The starting design is a nanobody modelled against an HPr(Ser) kinase/phosphorylase N-terminal domain-containing protein from a Clostridiales bacterium. The target sequence may represent just one domain.

Target: MTVNKAINSLSLEIINLTDGDRNIDGGYTGDLLSWVMGKAFYGDAWITIMSNVNILAVSSLLDFSCIILAENVEISDELKAMAAQKGINLLRSEKSSYTLCTELGKLL

Starting nanobody: QVQLVESGGGLVQAGGSLRLSCAASGFDFSERIMWWYRQAPGKEREWVAAINSKTGEAWYADSVKGRFTISRDNAKNTVYLQMNSLKPEDTAVYYCNVKVKIEPLIRRQYWGQGTQVTVSA

In silico complex, binder last:
């Protein structure tokens, strides 16, 4: 399962796509950075409603395959620009975190 | 086989410093994120610092930011925690940690034995 395949299968909006061939090795959902830092694994697709720039730093550290922003949360120009600068696959969906987790889980 | 061995703990007065080391083997150290966790008596284990061994990027829990520094030596497969300005609330067993995936999609965490840090008032 690649980021490109997930985009197509889940109808994800592309905010920034640097490496669509990156494998998705699992998933994590969470909206508290301290919990994400302690629990997520490298290669995860991260489903979250947080849209502040700190999510990019965490994604870079933990080497996530992509970030999927749920519930059509607003995305600042700063977030989009920093995702491109850091080479982060940043995607969005209007679906809930629960629905995204369910649908992504079927694909993995 | 993954092995993590911590050292460098001890008793220190408040305001003092200690440096912890974690020697790692059995996995591709330079491609992984390494964590330091701690567990105080009666509390849950919590992460305090993480480093991406490949990039050198590091992150800290708010409680230790500015006082603790995580670093790594990829040639020695070793991660370090420099702890400065120690406080009694830093008293805990400190653990080194790595997260690894095993096919098919089996996730594992590995822990060292821990090293005791005690900070007296």
């Amino acid at each position: 399962m690649t980021v490109n395949k997930a985009i197509n299968s889940l109808s994800l909006e592309i905010i920034n796509l640097t490496d669509g061939d990156r494998n998705i090795d699992g998933g994590y959902t969470g909206d508290l950075l301290s919990w994400v830092m302690g629990k997520a694994f490298y290669g995860d697709a991260w489903i979250t409603i947080m849209s502040n720039v700190n999510i990019l730093a965490v994604s870079s550290l933990l080497d996530f395959s992509c970030i999927i922003l749920a519930e059509n949360v607003e995305i600042s120009d700063e977030l989009k620009a920093m995702a491109a600068q850091k080479g982060i696959n940043l995607l969005r969906s209007e679906k809930s975190s629960y629905t995204l987790c369910t649908e992504l889980g079927k694909l993995l | 086989q993954v092995q993590l061995v911590e050292s460098g703990g001890g008793l220190v007065q408040a305001g003092g410093s200690l440096r912890l080391s974690c020697a790692a083997s059995g996995f591709d150290f330079s491609e992984r994120i390494m964590w330091w966790y701690r567990q105080a008596p009666g509390k849950e284990r919590e992460w305090v610092a993480a480093i991406n061994s490949k990039t050198g990027e590091a992150w800290y829990a708010d409680s230790v930011k500015g006082r603790f520094t995580i670093s790594r030596d990829n040639a020695k497969n070793t991660v370090y925690l420099q702890m400065n300005s120690l406080k009694p609330e830093d008293t805990a067993v400190y653990y080194c940690n790595v997260k690894v995936k095993i096919e098919p999609l089996i996730r594992r965490q590995y822990w060292g034995q821990g090293t005791q840090v005690t900070v007296s008032a």

Nothing here was measured, and every structure and effect comes from a structure prediction model. Numbering runs sequentially along each chain and follows no antibody scheme.

The nanobody covers two kinds of surface. On the target's helices, its Ile33, Trp35, Trp47, Asn52 and Trp59 gather around a hydrophobic patch of Met37, Ala57, Leu61 and Leu62. Its Glu57 hydrogen-bonds to target Ser60, and its Tyr37 to the backbone of Gly38. On the target's loops, the nanobody's Arg32, Lys99, Lys101 and Arg107 meet the aromatic Phe41 and Tyr42 and the acidic Asp25 and Asp44. This design is the current lead as we begin.

## Tyrosine at position 32

What does Arg32Tyr do in the nanobody's CDR1? It is expected to reduce affinity sharply. Arg32 lies against target Tyr42 and hydrogen-bonds to it. Tyrosine could in principle do both, but the mutant has no reliably predicted pose, so its contacts cannot be read.

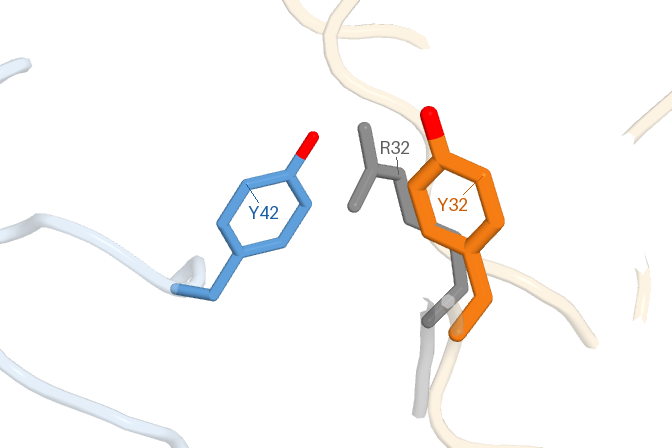
Arg32Tyr beside target Tyr42, with the old side chain in gray, the new one in orange and the target's residues in blue. Throughout, dashed lines are the polar contacts of just the one model drawn; the discussion ignores those that don't recur across predictions.

## Leucine at position 32

How does Arg32Leu fare at the same site? The calculation strongly disfavors it, again without settling on a trustworthy pose. Leucine offers a hydrophobic surface to target Tyr42, but no hydrogen-bonding group. Taken together, the two mutants suggest that arginine's reach, flexibility or charge matters here.

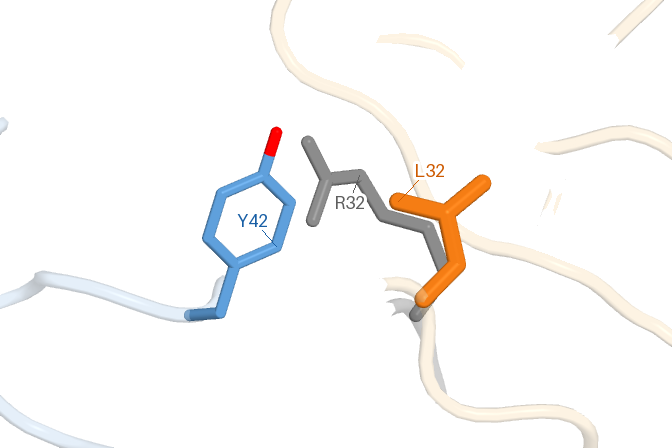
Arg32Leu beside target Tyr42.

## Aspartate at position 57

What happens when Glu57Asp shortens an acidic side chain in CDR2? The modelled interaction gets stronger. The hydrogen bond to target Ser60 disappears, and Asp57 only grazes Ser60 and Leu61, while the nanobody's Trp47 gains contact with target Ser34. These contacts do not clearly explain the gain, though a shorter side chain may let the neighboring surfaces settle together. This mutant becomes the current lead.

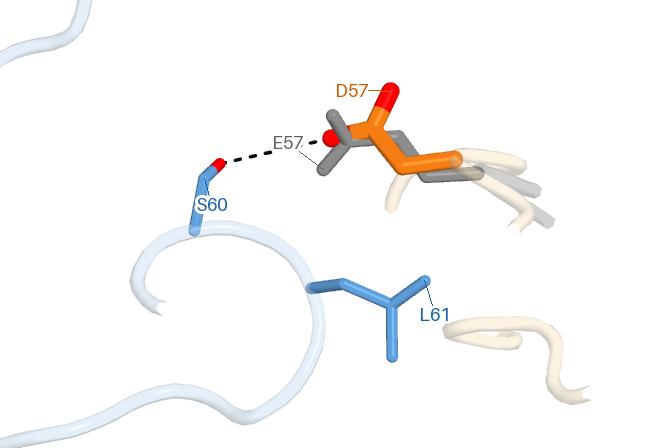
Glu57Asp near target Ser60 and Leu61.

## Arginine at position 101

Does Lys101Arg, in CDR3, make a difference? Predicted affinity stays about the same. Like lysine, arginine forms a salt bridge with target Asp44 and hydrogen-bonds to the backbone of Asp25 and Tyr42. It loses contact with Phe41, while the nanobody's Arg107 gains a hydrogen bond to the backbone of target Gly27. Either long, positive side chain seems to suit this acidic site, and the current lead keeps lysine.

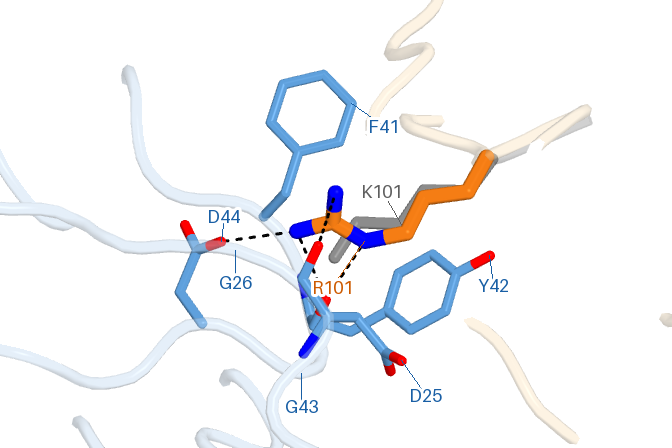
Lys101Arg among target Asp25, Phe41, Tyr42 and Asp44.

## Arginine at position 50

What follows from Ala50Arg in CDR2? The predicted effect is strongly negative. Ala50 sits just within reach of target Met37 and Leu61, and the mutant yields no dependable pose. A long, charged side chain probably finds neither room nor a polar partner against this hydrophobic patch.

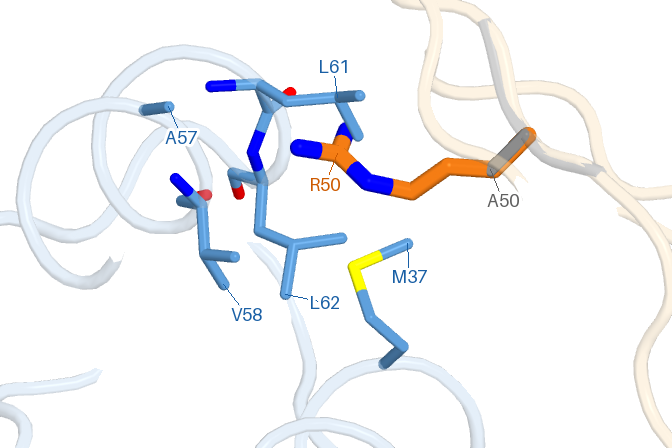
Ala50Arg, laid onto the earlier design's pose, with target Met37, Leu61 and Leu62.

## Histidine at position 107

How does the CDR3 substitution Arg107His turn out? The modelled interaction gets much weaker. Arg107 rests on target Phe41 and forms a salt bridge with Asp44, whereas the shorter, mostly neutral histidine keeps only the Phe41 contact. Farther away, the nanobody's Trp35 and Tyr37 lose their hydrogen bonds to the target backbone. The cost may therefore come from a wider shift in how the nanobody sits.

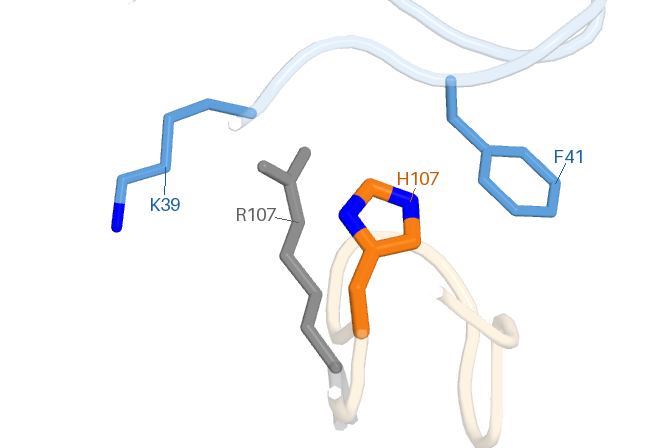
Arg107His near target Lys39 and Phe41, with the old binder laid onto the new pose.

## Glutamate at position 101

What does reversing a charge with Lys101Glu do? A large reduction in affinity is expected. The salt bridge to target Asp44 goes, as do the side chain's contacts with Asp25, Phe41 and Tyr42. Only the hydrogen bond from the residue's own backbone to Tyr42 survives. Repulsion from the target's aspartates is the likely cause, which fits the tolerance for arginine here.

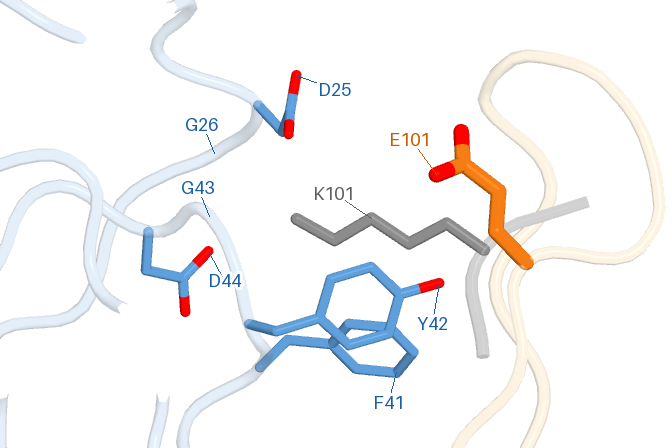
Lys101Glu among target Asp25, Phe41, Tyr42 and Asp44.

## Phenylalanine at position 50

How does Ala50Phe, a large hydrophobic replacement, compare? It is heavily disfavored by the calculation. The ring does reach target Met37, Leu61 and Leu62. However, the nanobody's Ile33 loses Leu61, and its Trp59 trades Asn54 and Val58 for Leu61. Since both charged and hydrophobic bulk fare badly at position 50, crowding is the simplest inference.

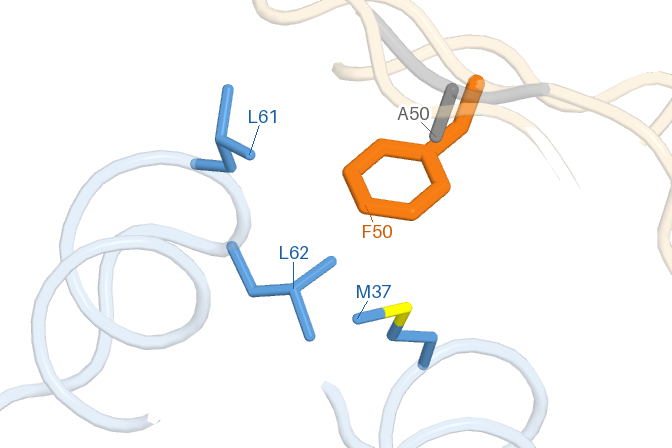
Ala50Phe against target Met37, Leu61 and Leu62.

## Leucine at position 59

What is the effect of Trp59Leu in CDR2? It is expected to reduce affinity. In the current lead, Trp59 spreads across target Met37, Asn54, Ala57 and Val58. Leucine gives up Asn54 and picks up Leu61, which the nanobody's Asn52 stops leaning on, and Lys101 switches its salt bridge from target Asp44 to Asp25. The broad, flat indole probably covers this helical surface better than a small, branched side chain.

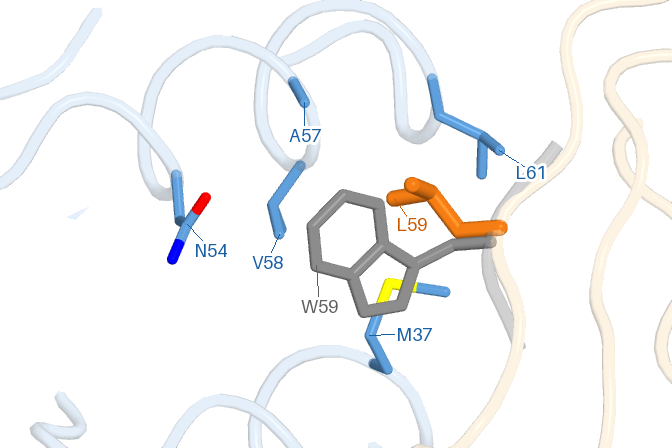
Trp59Leu against target Met37, Asn54, Ala57, Val58 and Leu61.

## Proline at position 107

What does Arg107Pro do to the complex? The predicted effect is large and negative. Proline still touches target Phe41 but cannot form the salt bridge with Asp44, and the backbone of the nanobody's Lys101 loses its hydrogen bond to target Tyr42. Proline restricts the main chain, so it may distort CDR3 and disturb its neighbors.

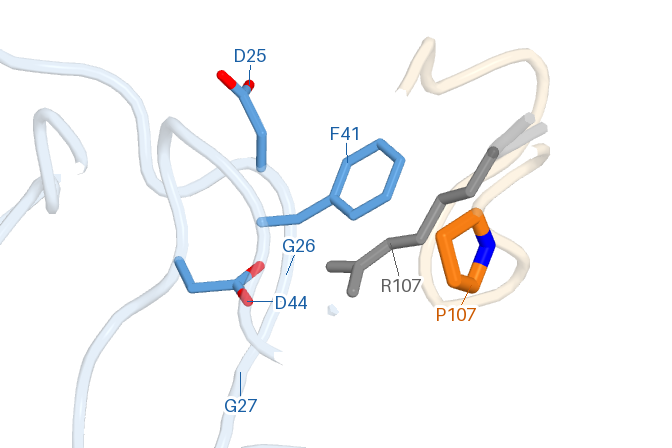
Arg107Pro near target Asp25, Phe41 and Asp44.

## Tyrosine at position 35

How does Trp35Tyr, which swaps aromatic rings in CDR1, fare? It is expected to enhance affinity. Tyrosine keeps the contact with target Leu62 but drops tryptophan's hydrogen bond to the backbone of Met37. The nanobody's Tyr37 now rests on target Gly38, and its Asp57 on Leu61.

Elsewhere, the nanobody's Trp47 loses its hydrogen bond to target Ser34, and Lys101 gives up Phe41 and trades its hydrogen bond to the Asp25 backbone for a salt bridge with that residue. The smaller ring may allow a closer fit against the helices. This mutant becomes the current lead, carrying both Asp57 and Tyr35.

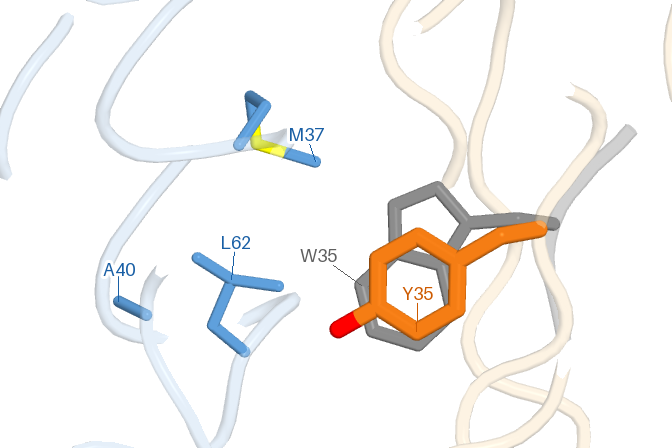
Trp35Tyr near target Met37, Ala40 and Leu62.

## Phenylalanine at position 108

Does Arg108Phe in CDR3 matter? The modelled interaction is essentially unchanged. Both side chains merely brush target Phe41, although the nanobody's Lys101 regains contact with that ring. Position 108 seems too peripheral for an aromatic group to contribute, and the substitution is not kept.

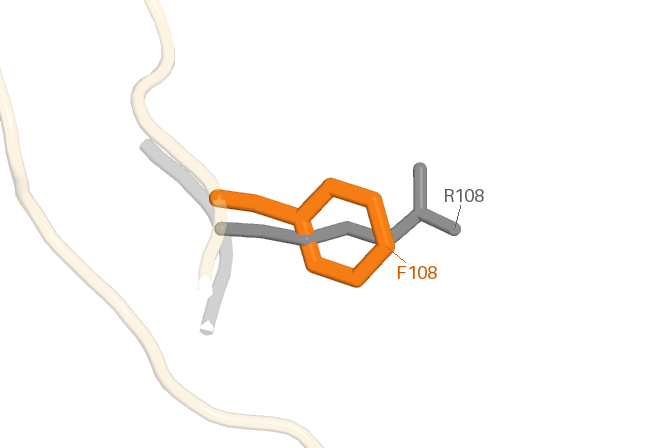
Arg108Phe, with no target residue close enough to be drawn.

## Leucine at position 107

What comes of Arg107Leu? The calculation disfavors it by a wide margin. In the current lead, Arg107 hydrogen-bonds to the backbone of target Asp25 as well as meeting Phe41 and Asp44. The mutant cannot be placed on the target with confidence. A purely hydrophobic side chain is plausibly a poor match for this polar, acidic site.

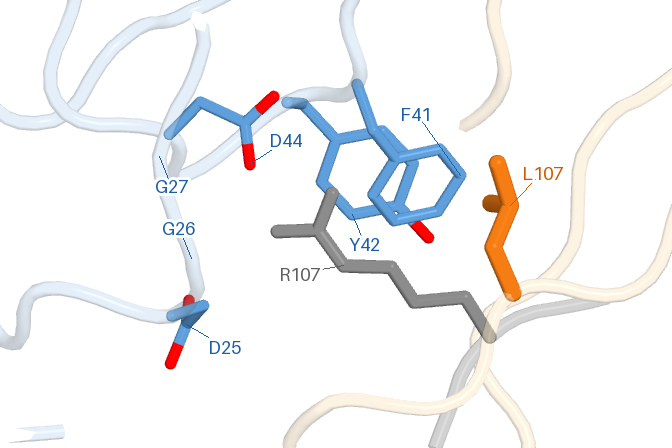
Arg107Leu near target Asp25, Phe41, Tyr42 and Asp44.

## Arginine at position 101, with Tyr35

Does Lys101Arg behave differently now that Tyr35 is present? The predicted effect is once more neutral. Lysine pairs with target Asp25 in the current lead, whereas arginine pairs with Asp44 and hydrogen-bonds to the backbone of Asp25 and Tyr42. Meanwhile, the nanobody's Arg107 loses its own bond to the Asp25 backbone. The exchanges appear to cancel, and lysine stays.

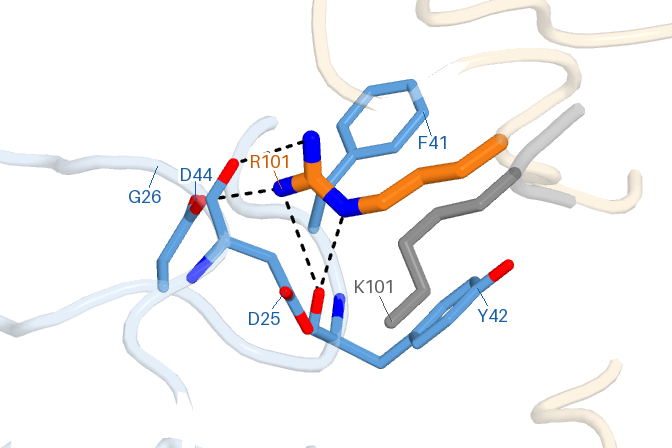
Lys101Arg among target Asp25, Phe41, Tyr42 and Asp44.

## Glutamate at position 108

What about the charge reversal Arg108Glu? Little change in affinity is expected. Glutamate, like arginine, only skims target Phe41, and no other contacts change. The contrast with Lys101Glu suggests that charge matters mainly where a side chain reaches the target's aspartates. The current lead keeps Arg108.

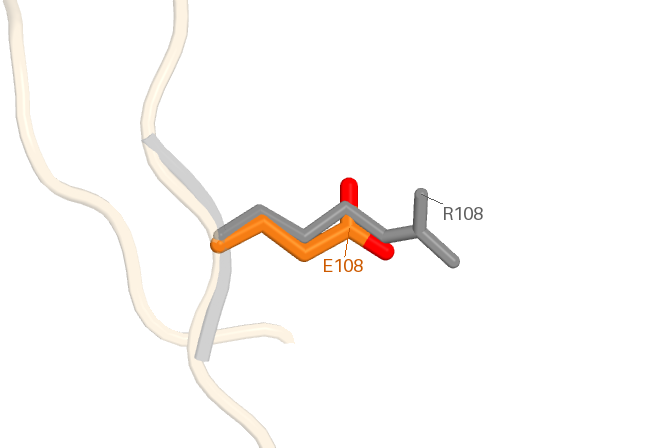
Arg108Glu, with no target residue near enough to be shown.

## Asparagine at position 107

How does Arg107Asn compare with the current lead? The calculation rates the two about equally. Asparagine keeps target Phe41 but loses the Asp44 salt bridge and the hydrogen bond to Asp25. In possible compensation, the nanobody's Lys99 reaches target Lys39, and Lys101 gains Phe41 and bonds to the Asp25 backbone in place of its salt bridge. Positive charge at position 107 is thus dispensable in this background, though the substitution is not adopted.

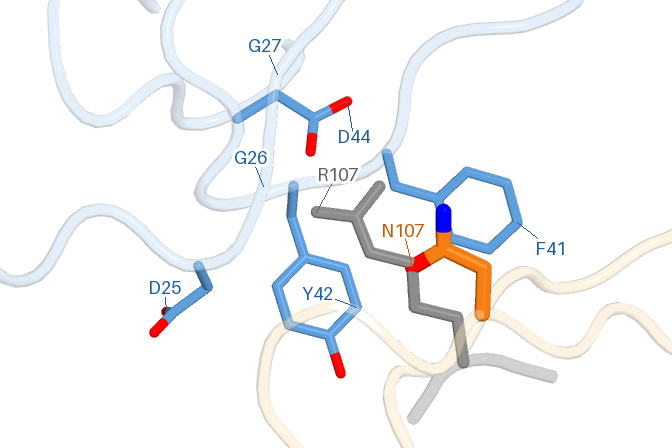
Arg107Asn near target Asp25, Phe41, Tyr42 and Asp44.

## Lysine at position 107

What does Arg107Lys change? The modelled interaction holds roughly steady. Lysine preserves the Phe41 contact and the salt bridge with target Asp44, losing only the hydrogen bond to the Asp25 backbone. Its similar length and charge probably let it stand in for arginine, which remains in the current lead.

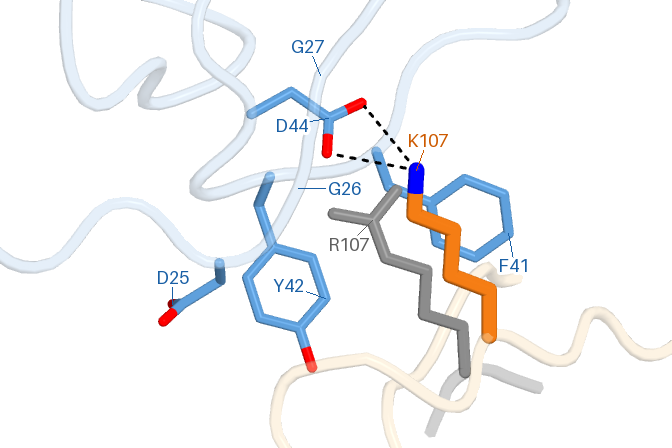
Arg107Lys near target Asp25, Phe41, Tyr42 and Asp44.

## What the predictions favor

The best design overall carries Glu57Asp and Trp35Tyr. The calculation favors it strongly over the starting nanobody and models its interface with confidence.

Final nanobody: QVQLVESGGGLVQAGGSLRLSCAASGFDFSERIMYWYRQAPGKEREWVAAINSKTGDAWYADSVKGRFTISRDNAKNTVYLQMNSLKPEDTAVYYCNVKVKIEPLIRRQYWGQGTQVTVSA

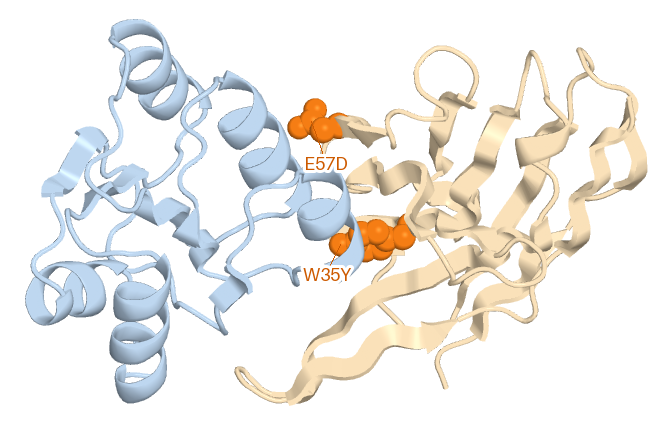
The whole final complex, with the target in pale blue, the nanobody in pale orange and the side chains changed by Trp35Tyr and Glu57Asp as orange spheres.

On the target's helices, around Met37, Leu61 and Leu62, the predictions favor a close fit without crowding. The nanobody's Ile33, Tyr37, Trp47 and Asn52 contribute contacts here, though none was varied. Tryptophan is preferred to leucine at position 59, tyrosine to tryptophan at 35, and aspartate to glutamate at 57. Position 50 does best with its small alanine. Both favored substitutions shrink a side chain and give up a hydrogen bond, so an individual bond is a poor guide to predicted affinity.

On the target's loops, around Asp25, Phe41, Tyr42 and Asp44, the predictions mostly favor long, positive side chains. These are arginine at nanobody position 32 and lysine or arginine at 101, alongside the untested Lys99. Position 107 accepts arginine, lysine or asparagine, which points to a flexible, polar side chain. Polarity alone may not suffice, since histidine fares badly, albeit in the background that still has Trp35. Position 108 tolerates very different residues.

The substitutions to avoid, according to the calculation, are bulk at position 50, negative charge at 101, tyrosine or leucine at 32, leucine at 59, and histidine, proline or leucine at 107.